Reading a nanobody interface on an archaeal hydrolase

The surface this nanobody covers is made mostly of loops, edged by helices and a short piece of strand, and it mixes acidic, basic and uncharged side chains. It belongs to L-2-amino-thiazoline-4-carboxylic acid hydrolase from a Candidatus Bathyarchaeota archaeon, and the sequence shown may be one domain of that protein. All structures and binding effects described here are computed, and none is measured.

Target sequence: MLALLGRIVGKAVAEAVIEEYNIEKNDLEGLKTALENILPKVMQFEAALEEGKLKTRSNCPVYKKYKEWCDKGCIPMIESFARSFNPKIKVKRISREPDKCEFEFSVDT

Starting nanobody: QVQLVESGGGLVQAGGSLRLSCAASGFSISTLYMYWYRQAPGKEREWVAAINPDGSWTEYADSVKGRFTISRDNAKNTVYLQMNSLKPEDTAVYYCYVWKGRDYWGQGTQVTVSA

Co-folded model of the target and the binder:
């Protein structure tokens, strides 16, 4: 259930962000642009696109309060969001520390 | 209306070269990652190459690395695939591809490599 909810939310938010910010880029550059328009408003957020991979770091507070969501809903949500920019984008959680989440996005070719 | 049109395919002997072109119309490719795929008879369509908007990053399937080069000319709204040292296993229909809110595929161009 949480994974399905995550996928629905991720897609809906991505579509809204693309329209709101008139994002013309696709793929990892489009994803980076979308995240940079929304996440710095509510958390510390950094993104770097290097060698065909997008790496992100944030001080996401969800882990402390909503561990089950972080375990089961977060990845499906983030992947669904990213796949609005290319359906072959994969996400991997690099680390999850207190107050810090790191992800790596790449295109599964 | 969005359109991708491939050209440059043909019949070539093994060891030869071809250059494919993909002309885009109805949209600008200048902000977009672009891809080449191919489909051999009786096989699934497979990825061949990718290029980012300014051409600073490219990637290739292992089977074509060192032989194929993807490039772009954003002013001409065109993507290219230079195919060198062609082998019979490169025989396929080659497709240009982009994702922008949905899939867009070209009609394909046939490449046939004879032994």

Residues are numbered sequentially along each chain, without an antibody numbering scheme. Mutations are always in the nanobody, whose binding loops are CDR1, CDR2 and CDR3. Each step is compared with the parent sequence, meaning the best design up to that point.

Step 1. Q: Asn52 in CDR2 only grazes target Glu29. What does Asn52Arg do? A: Predicted affinity falls sharply, and no reliable bound structure emerges. An arginine near a glutamate suggests a salt bridge, but the long side chain may not fit here. The starting design remains the parent.

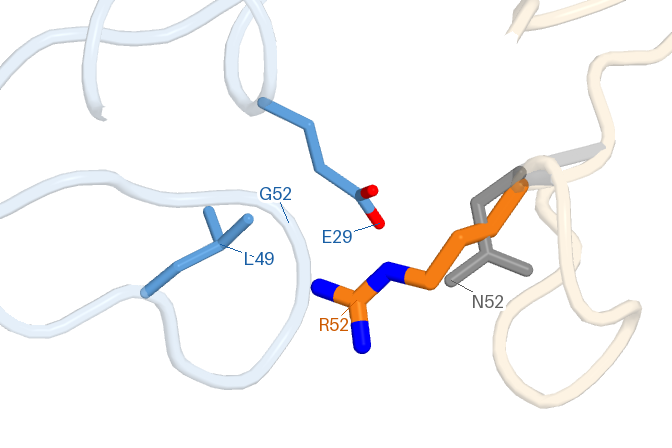
Asn52Arg near target Glu29, Leu49 and Gly52, with the old side chain in gray, the new one in orange and target residues in blue. These views use one predicted model apiece and draw its polar contacts as dashes; the text goes by what most predictions agree on, which may be fewer bonds.

Step 2. Q: In CDR1, Thr31 hydrogen-bonds to the backbone of target Glu24 and rests on Lys25. Leu32 lies against target Asn26, while Tyr33 bonds to Asn26 through its backbone and covers Asp27 and Glu29. How do Thr31Ser, Leu32Glu and Tyr33Leu fare together? A: They come out far behind in the prediction, with no dependable pose. Adding a negative charge beside this acidic loop may be costly, though the three effects cannot be separated.

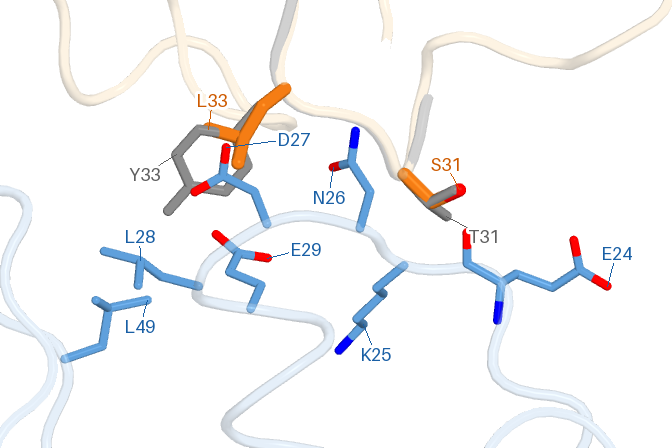
Tyr33Leu and Thr31Ser beside the target stretch from Glu24 to Glu29.

Step 3. Q: Tyr33 covers target Asp27 and Glu29, Pro53 in CDR2 leans on Glu29, and Tyr97 in CDR3 brushes target Pro87. What follows from Tyr33Phe, Pro53Gly and Tyr97Arg? A: The result is a large predicted loss, and the nanobody cannot be placed with confidence. A more flexible CDR2 or the removal of the ring at 97 could each unsettle the binding loops.

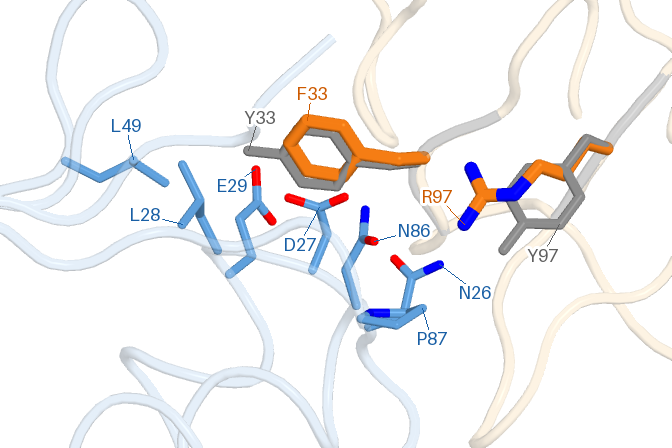
Tyr33Phe and Tyr97Arg with target Asn26, Asp27, Glu29 and Pro87.

Step 4. Q: Ser28 in CDR1 and Thr58 in CDR2 have no lasting target contact, whereas Thr31 engages target Glu24 and Lys25. What happens with Ser28Thr, Thr31Lys and Thr58Ile? A: Predicted binding is much weaker, and the pose is uncertain. Lys31 is the natural suspect because it replaces a contacting residue, but this step does not isolate it.

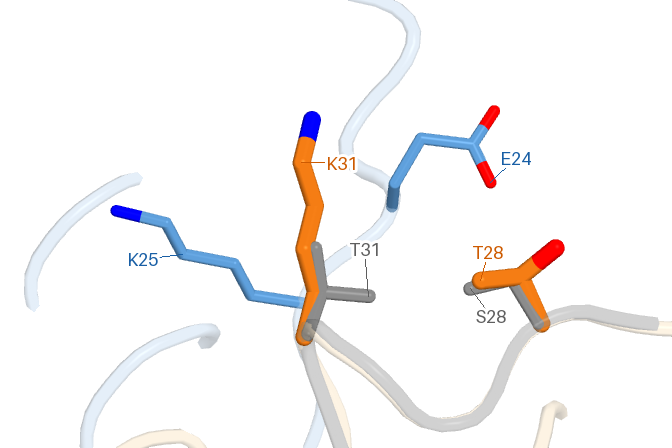
Thr31Lys and Ser28Thr near target Glu24 and Lys25.

Step 5. Q: Thr31 bonds to the backbone of target Glu24 and touches Lys25. What does Thr31Ser do alone? A: Predicted affinity decreases. Serine keeps both interactions, so the contacts do not explain the loss. Threonine's extra methyl group may help hold the side chain or the loop in position.

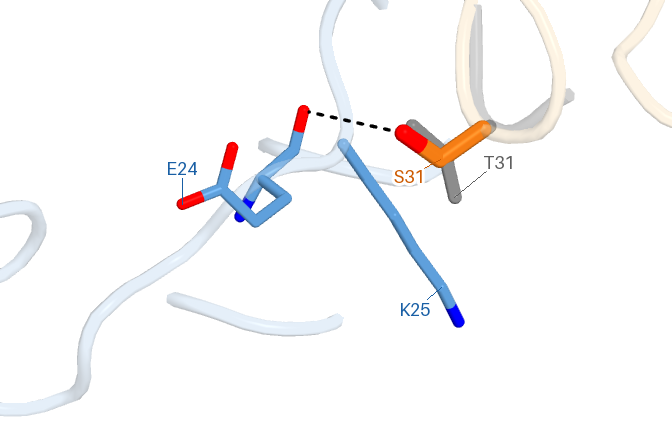
Thr31Ser with target Glu24 and Lys25.

Step 6. Q: Pro53 sits against target Glu29. How does Pro53Asn compare? A: It comes out ahead in the prediction and becomes the parent sequence. Asn53 only skims target Lys25 and Glu29, but the nanobody's Thr31 now also presses on target Glu24. The benefit may be indirect, with the loops settling differently once the rigid proline is gone.

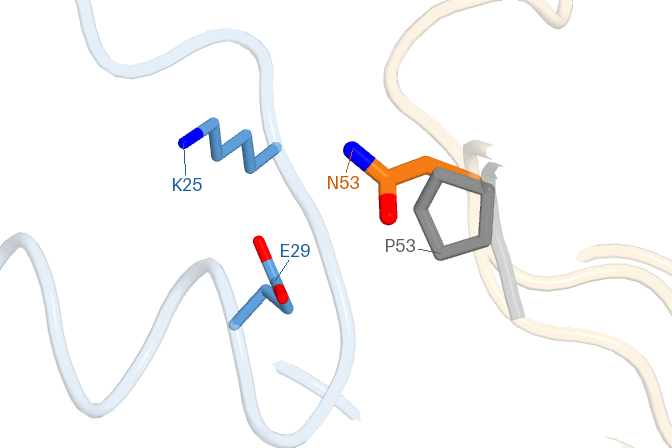
Pro53Asn with target Lys25 and Glu29.

Step 7. Q: Leu32 rests on target Asn26, Tyr35 in CDR1 hydrogen-bonds to target Asp27 and Asn86, and Val98 in CDR3 just reaches Asn26. What is the effect of Leu32Phe, Tyr35Arg and Val98Thr? A: Predicted affinity drops steeply, and no trustworthy complex forms in the model. One possibility is that Arg35 brings positive charge too near target Lys88, although the other mutations may contribute.

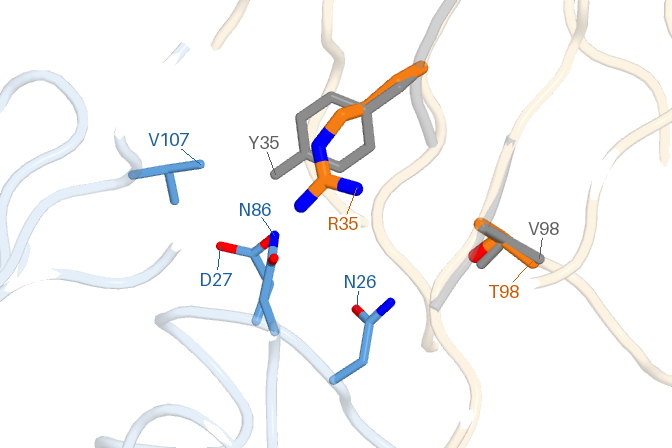
Tyr35Arg and Val98Thr with target Asn26, Asp27, Asn86 and Val107.

Step 8. Q: Trp99 in CDR3 lies across target Phe85, Asn86 and Pro87. It hydrogen-bonds to the backbone of target Ser84 and, through its own backbone, to Asn26. What does Trp99Tyr bring? A: It brings a predicted gain and is carried forward. Tyr99 gives up the Ser84 bond but keeps the rest, and the nanobody's Lys100 adds a hydrogen bond to the backbone of target Ile23. The smaller ring probably covers the same patch while letting its neighbor sit better.

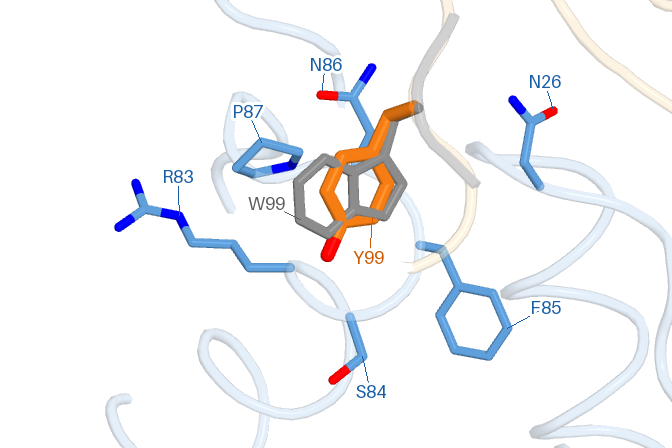
Trp99Tyr with target Asn26 and the stretch from Arg83 to Pro87.

Step 9. Q: Tyr33 touches target Asn26, Asp27 and Glu29, Tyr35 bonds to Asp27 and Asn86, and Asn53 has no persistent contact. How do Tyr33Arg, Tyr35Glu and Asn53Leu perform? A: Predicted affinity rises, and all three join the parent sequence. Arg33 keeps the backbone bond to target Asn26, forms a salt bridge with Asp27 and reaches Val107. Glu35 pairs with target Lys88, Leu53 lies against target Lys25 and Glu29, and the nanobody's Asn52 now hydrogen-bonds to Glu29. Matching opposite charges is a plausible reason, but the credit belongs to the set.

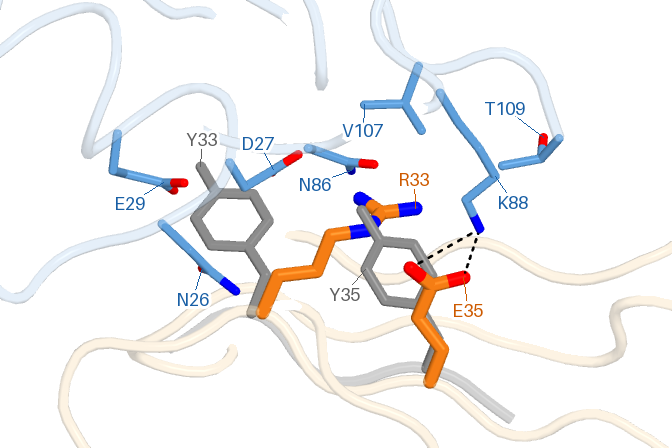
Tyr33Arg and Tyr35Glu with target Asn26, Asp27, Glu29, Lys88 and Val107.

Step 10. Q: Arg33 pairs with target Asp27, Glu35 pairs with target Lys88, and Glu59 in CDR2 grazes target Thr109. What comes of Arg33Glu, Glu35Tyr and Glu59Asn? A: A large predicted loss follows, with no reliable pose. The mutations remove the partners of Asp27 and Lys88 and put an acid where it would face Asp27, which probably repels it.

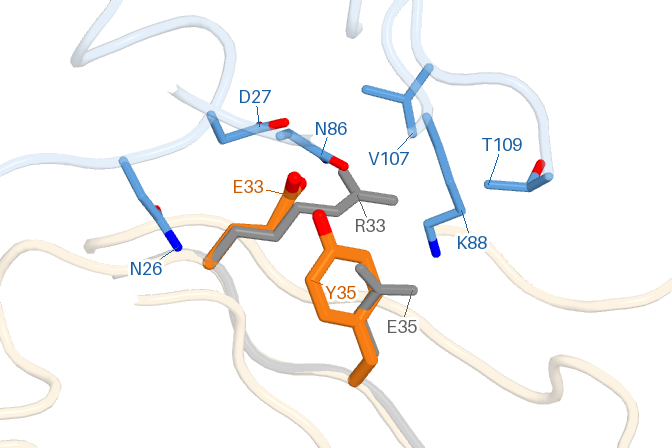
Arg33Glu and Glu35Tyr with target Asn26, Asp27, Lys88 and Thr109.

Step 11. Q: Leu32 meets target Asn26 and Tyr97 brushes target Pro87. Tyr99 covers target Phe85 to Pro87 and bonds to Asn26 through its backbone. Where do Leu32Tyr, Tyr97Trp and Tyr99Pro leave the design? A: They leave it far behind in the prediction, its placement unresolved. Proline has neither an aromatic ring nor a backbone NH, so it is unlikely to stand in for Tyr99. The larger rings at 32 and 97 may also crowd the loops.

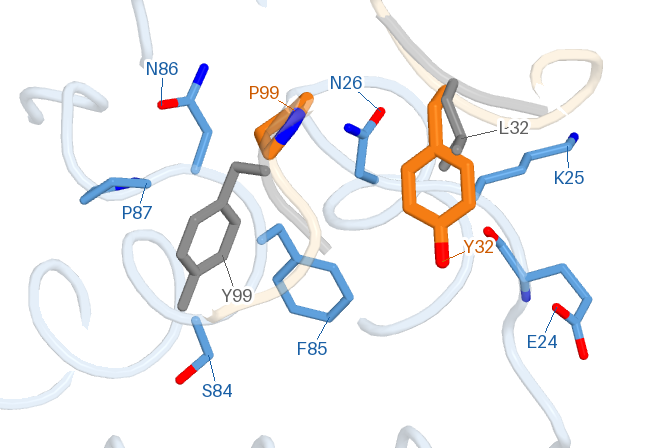
Tyr99Pro and Leu32Tyr with target Glu24 to Asn26 and Ser84 to Pro87.

Step 12. Q: Leu32 touches target Asn26, Leu53 touches Lys25 and Glu29, and Tyr99 spans Phe85 to Pro87. What do Leu32Phe, Leu53Ile and Tyr99Val change? A: Predicted affinity decreases greatly. Phe32 spreads over target Glu24 to Asn26, Ile53 loses Lys25, and Val99 trades Asn86 for Ser84, whose backbone now bonds to the nanobody's Gly101. Elsewhere, Thr31 stops pressing on target Glu24, framework Tyr37 loses its hydrogen bond to target Lys88, and Arg33 leaves target Val107 and sits near the like-charged Lys88. The new contacts seem to come at the expense of the wider fit.

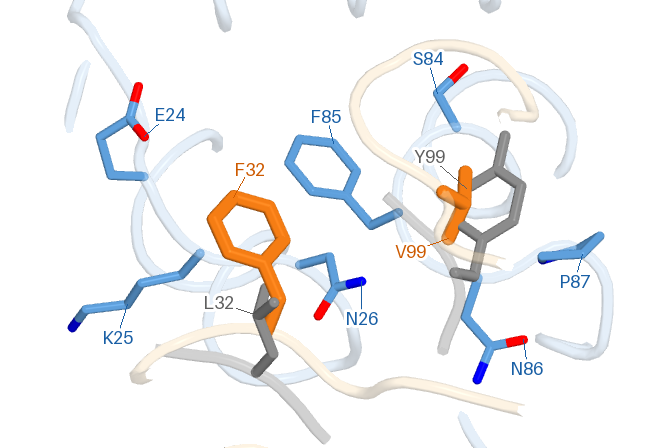
Tyr99Val and Leu32Phe with target Glu24 to Asn26 and Ser84 to Pro87.

Step 13. Q: Thr31 now rests on target Glu24 and Lys25, bonds to the Glu24 backbone and shares a backbone hydrogen bond with Asn26. What does Thr31Lys do by itself? A: Predicted binding is far weaker. Lys31 still touches Glu24 and Lys25 and gains a salt bridge with Glu24, but the hydrogen bonds to the target backbone disappear. An exposed charge pair appears to be a poor exchange for that close fit.

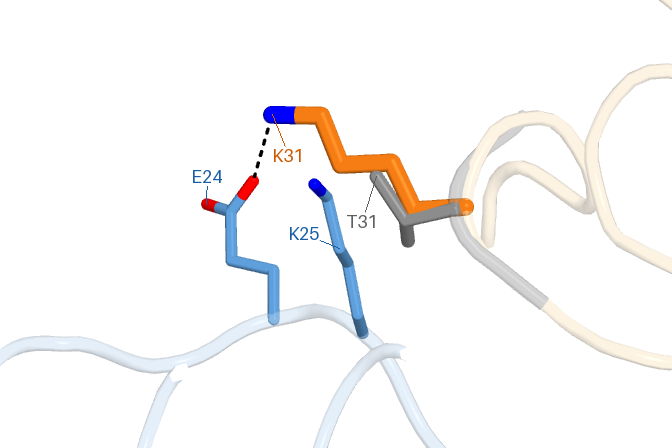
Thr31Lys with target Glu24 and Lys25.

Step 14. Q: Asn52 hydrogen-bonds to target Glu29. How does Asn52Ser fare? A: Predicted affinity falls. Ser52 makes only glancing contact with Glu29, probably because it is too short to keep the bond. Since arginine also loses in the earlier background, this position seems to suit a polar side chain of middling length.

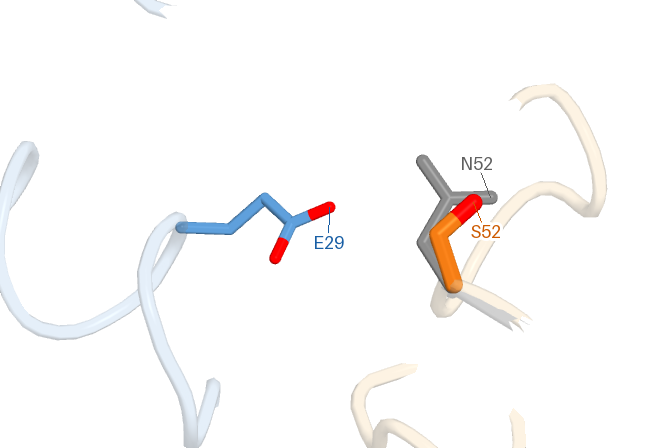
Asn52Ser with target Glu29.

Step 15. Q: Trp57 in CDR2 lies on target Glu51 and Gly52, Tyr99 covers target Phe85 to Pro87, and Asp103 in CDR3 grazes Pro87. What results from Trp57Tyr, Tyr99Val and Asp103Asn? A: The predicted loss is large, and the nanobody moves on the target. Tyr57 now bonds to target Gln44, Val99 meets Glu36 and Asn37, and Asn103 brushes Thr33. Shrinking both aromatic side chains at once may leave too little to hold the original arrangement.

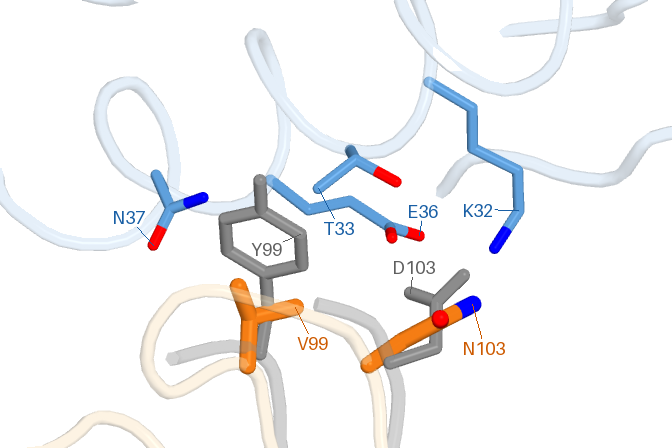
Tyr99Val and Asp103Asn with target Lys32, Thr33, Glu36 and Asn37.

Step 16. Q: Arg33 forms a salt bridge with target Asp27, touches Val107 and bonds to Asn26 through its backbone. What happens when Arg33Tyr restores the starting residue? A: Predicted affinity falls a long way, and no convincing pose remains. This isolates the value of Arg33 in the current parent. Tyrosine is tolerated in the earlier designs, which have Tyr35, so Glu35 may need a positive neighbor to sit near target Asp27.

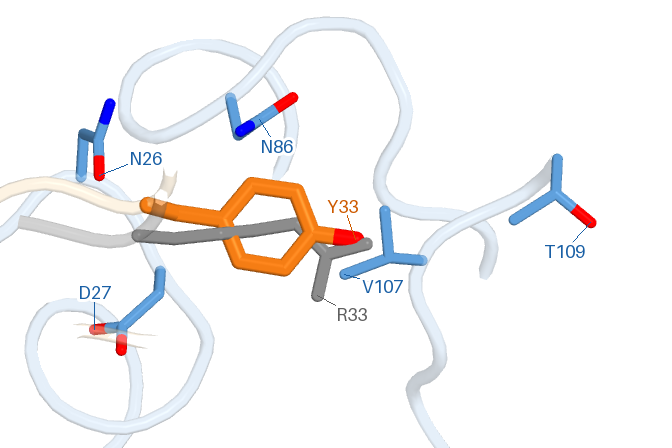
Arg33Tyr with target Asn26, Asp27, Asn86 and Val107.

Step 17. Q: Thr31 fits against target Glu24 to Asn26, while Glu59 and Val98 lightly touch target Thr109 and Asn26, respectively. How do Thr31Glu, Glu59Thr and Val98Thr compare? A: The variant comes out far behind in the prediction, without a dependable bound structure. Glu31 lacks threonine's hydroxyl and could repel target Glu24, though its companions cannot be cleared.

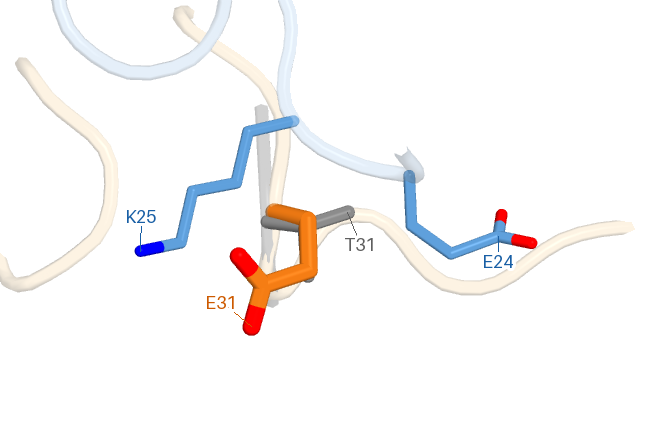
Thr31Glu with target Glu24 and Lys25.

Step 18. Q: Tyr97 makes only slight contact with target Pro87. What does Tyr97Ser do? A: Predicted binding is much weaker. The nanobody shifts position, and Ser97 finds no lasting partner on the target. So small a contact hardly explains the loss, and the tyrosine may instead support the shape of CDR3.

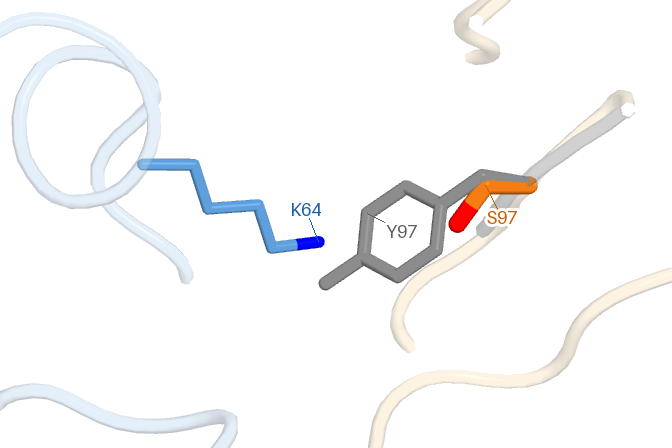
Tyr97Ser with target Lys64.

Step 19. Q: Trp57 lies against target Glu51 and Gly52. What is the effect of Trp57His? A: Predicted affinity is essentially unchanged, and the parent keeps Trp57. His57 touches the same residues, which suggests that a smaller flat ring is enough here.

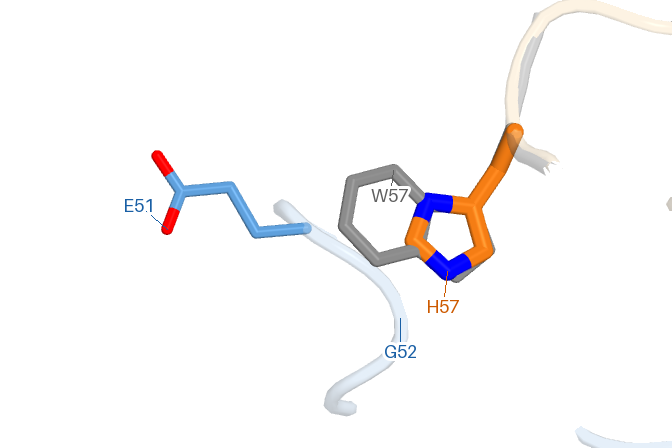
Trp57His with target Glu51 and Gly52.

The best design overall is the one from step 9, which differs from the start by Tyr33Arg, Tyr35Glu, Pro53Leu and Trp99Tyr. Its predicted binding is much stronger than that of the starting nanobody, and its interface is modelled with confidence.

Final nanobody: QVQLVESGGGLVQAGGSLRLSCAASGFSISTLRMEWYRQAPGKEREWVAAINLDGSWTEYADSVKGRFTISRDNAKNTVYLQMNSLKPEDTAVYYCYVYKGRDYWGQGTQVTVSA

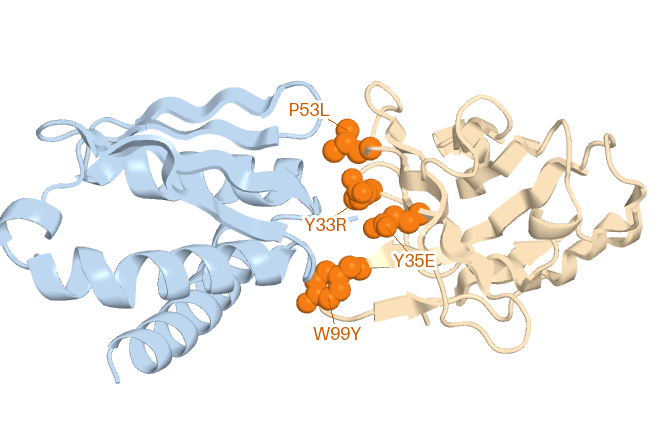
The whole final complex, with the target in pale blue, the nanobody in pale orange and the side chains that differ from the start as orange spheres.

What does this target want from a binder? The predictions favor a close fit to its loop from Glu24 to Glu29. Target Asn26 hydrogen-bonds to the nanobody backbone at positions 31, 33 and 99, and Leu32 rests against it. Position 31 does best with threonine, whose small branched side chain reaches the Glu24 backbone, while Lys100 pairs with the Glu24 side chain. Asn52 supplies a hydrogen bond to target Glu29, with Leu53 lying alongside.

The predictions also favor matched charges, with Arg33 facing target Asp27 and Glu35 facing target Lys88, which framework Tyr37 also engages. Rings suit the surrounding patches: Tyr99 on target Phe85 to Pro87, tryptophan or histidine at 57 on target Glu51 and Gly52, and framework Trp47 on target Thr109. Tyr97 is worth keeping despite its slight contact.

The clearest things to avoid, each a predicted loss on its own, are serine or lysine at 31, serine or arginine at 52, tyrosine at 33 once Glu35 is present, and serine at 97. Aromatic residues at 32, valine or proline at 99 and reversed charges at 33 or 35 also appear only in losing variants, but always with other mutations, so the case against them is less certain.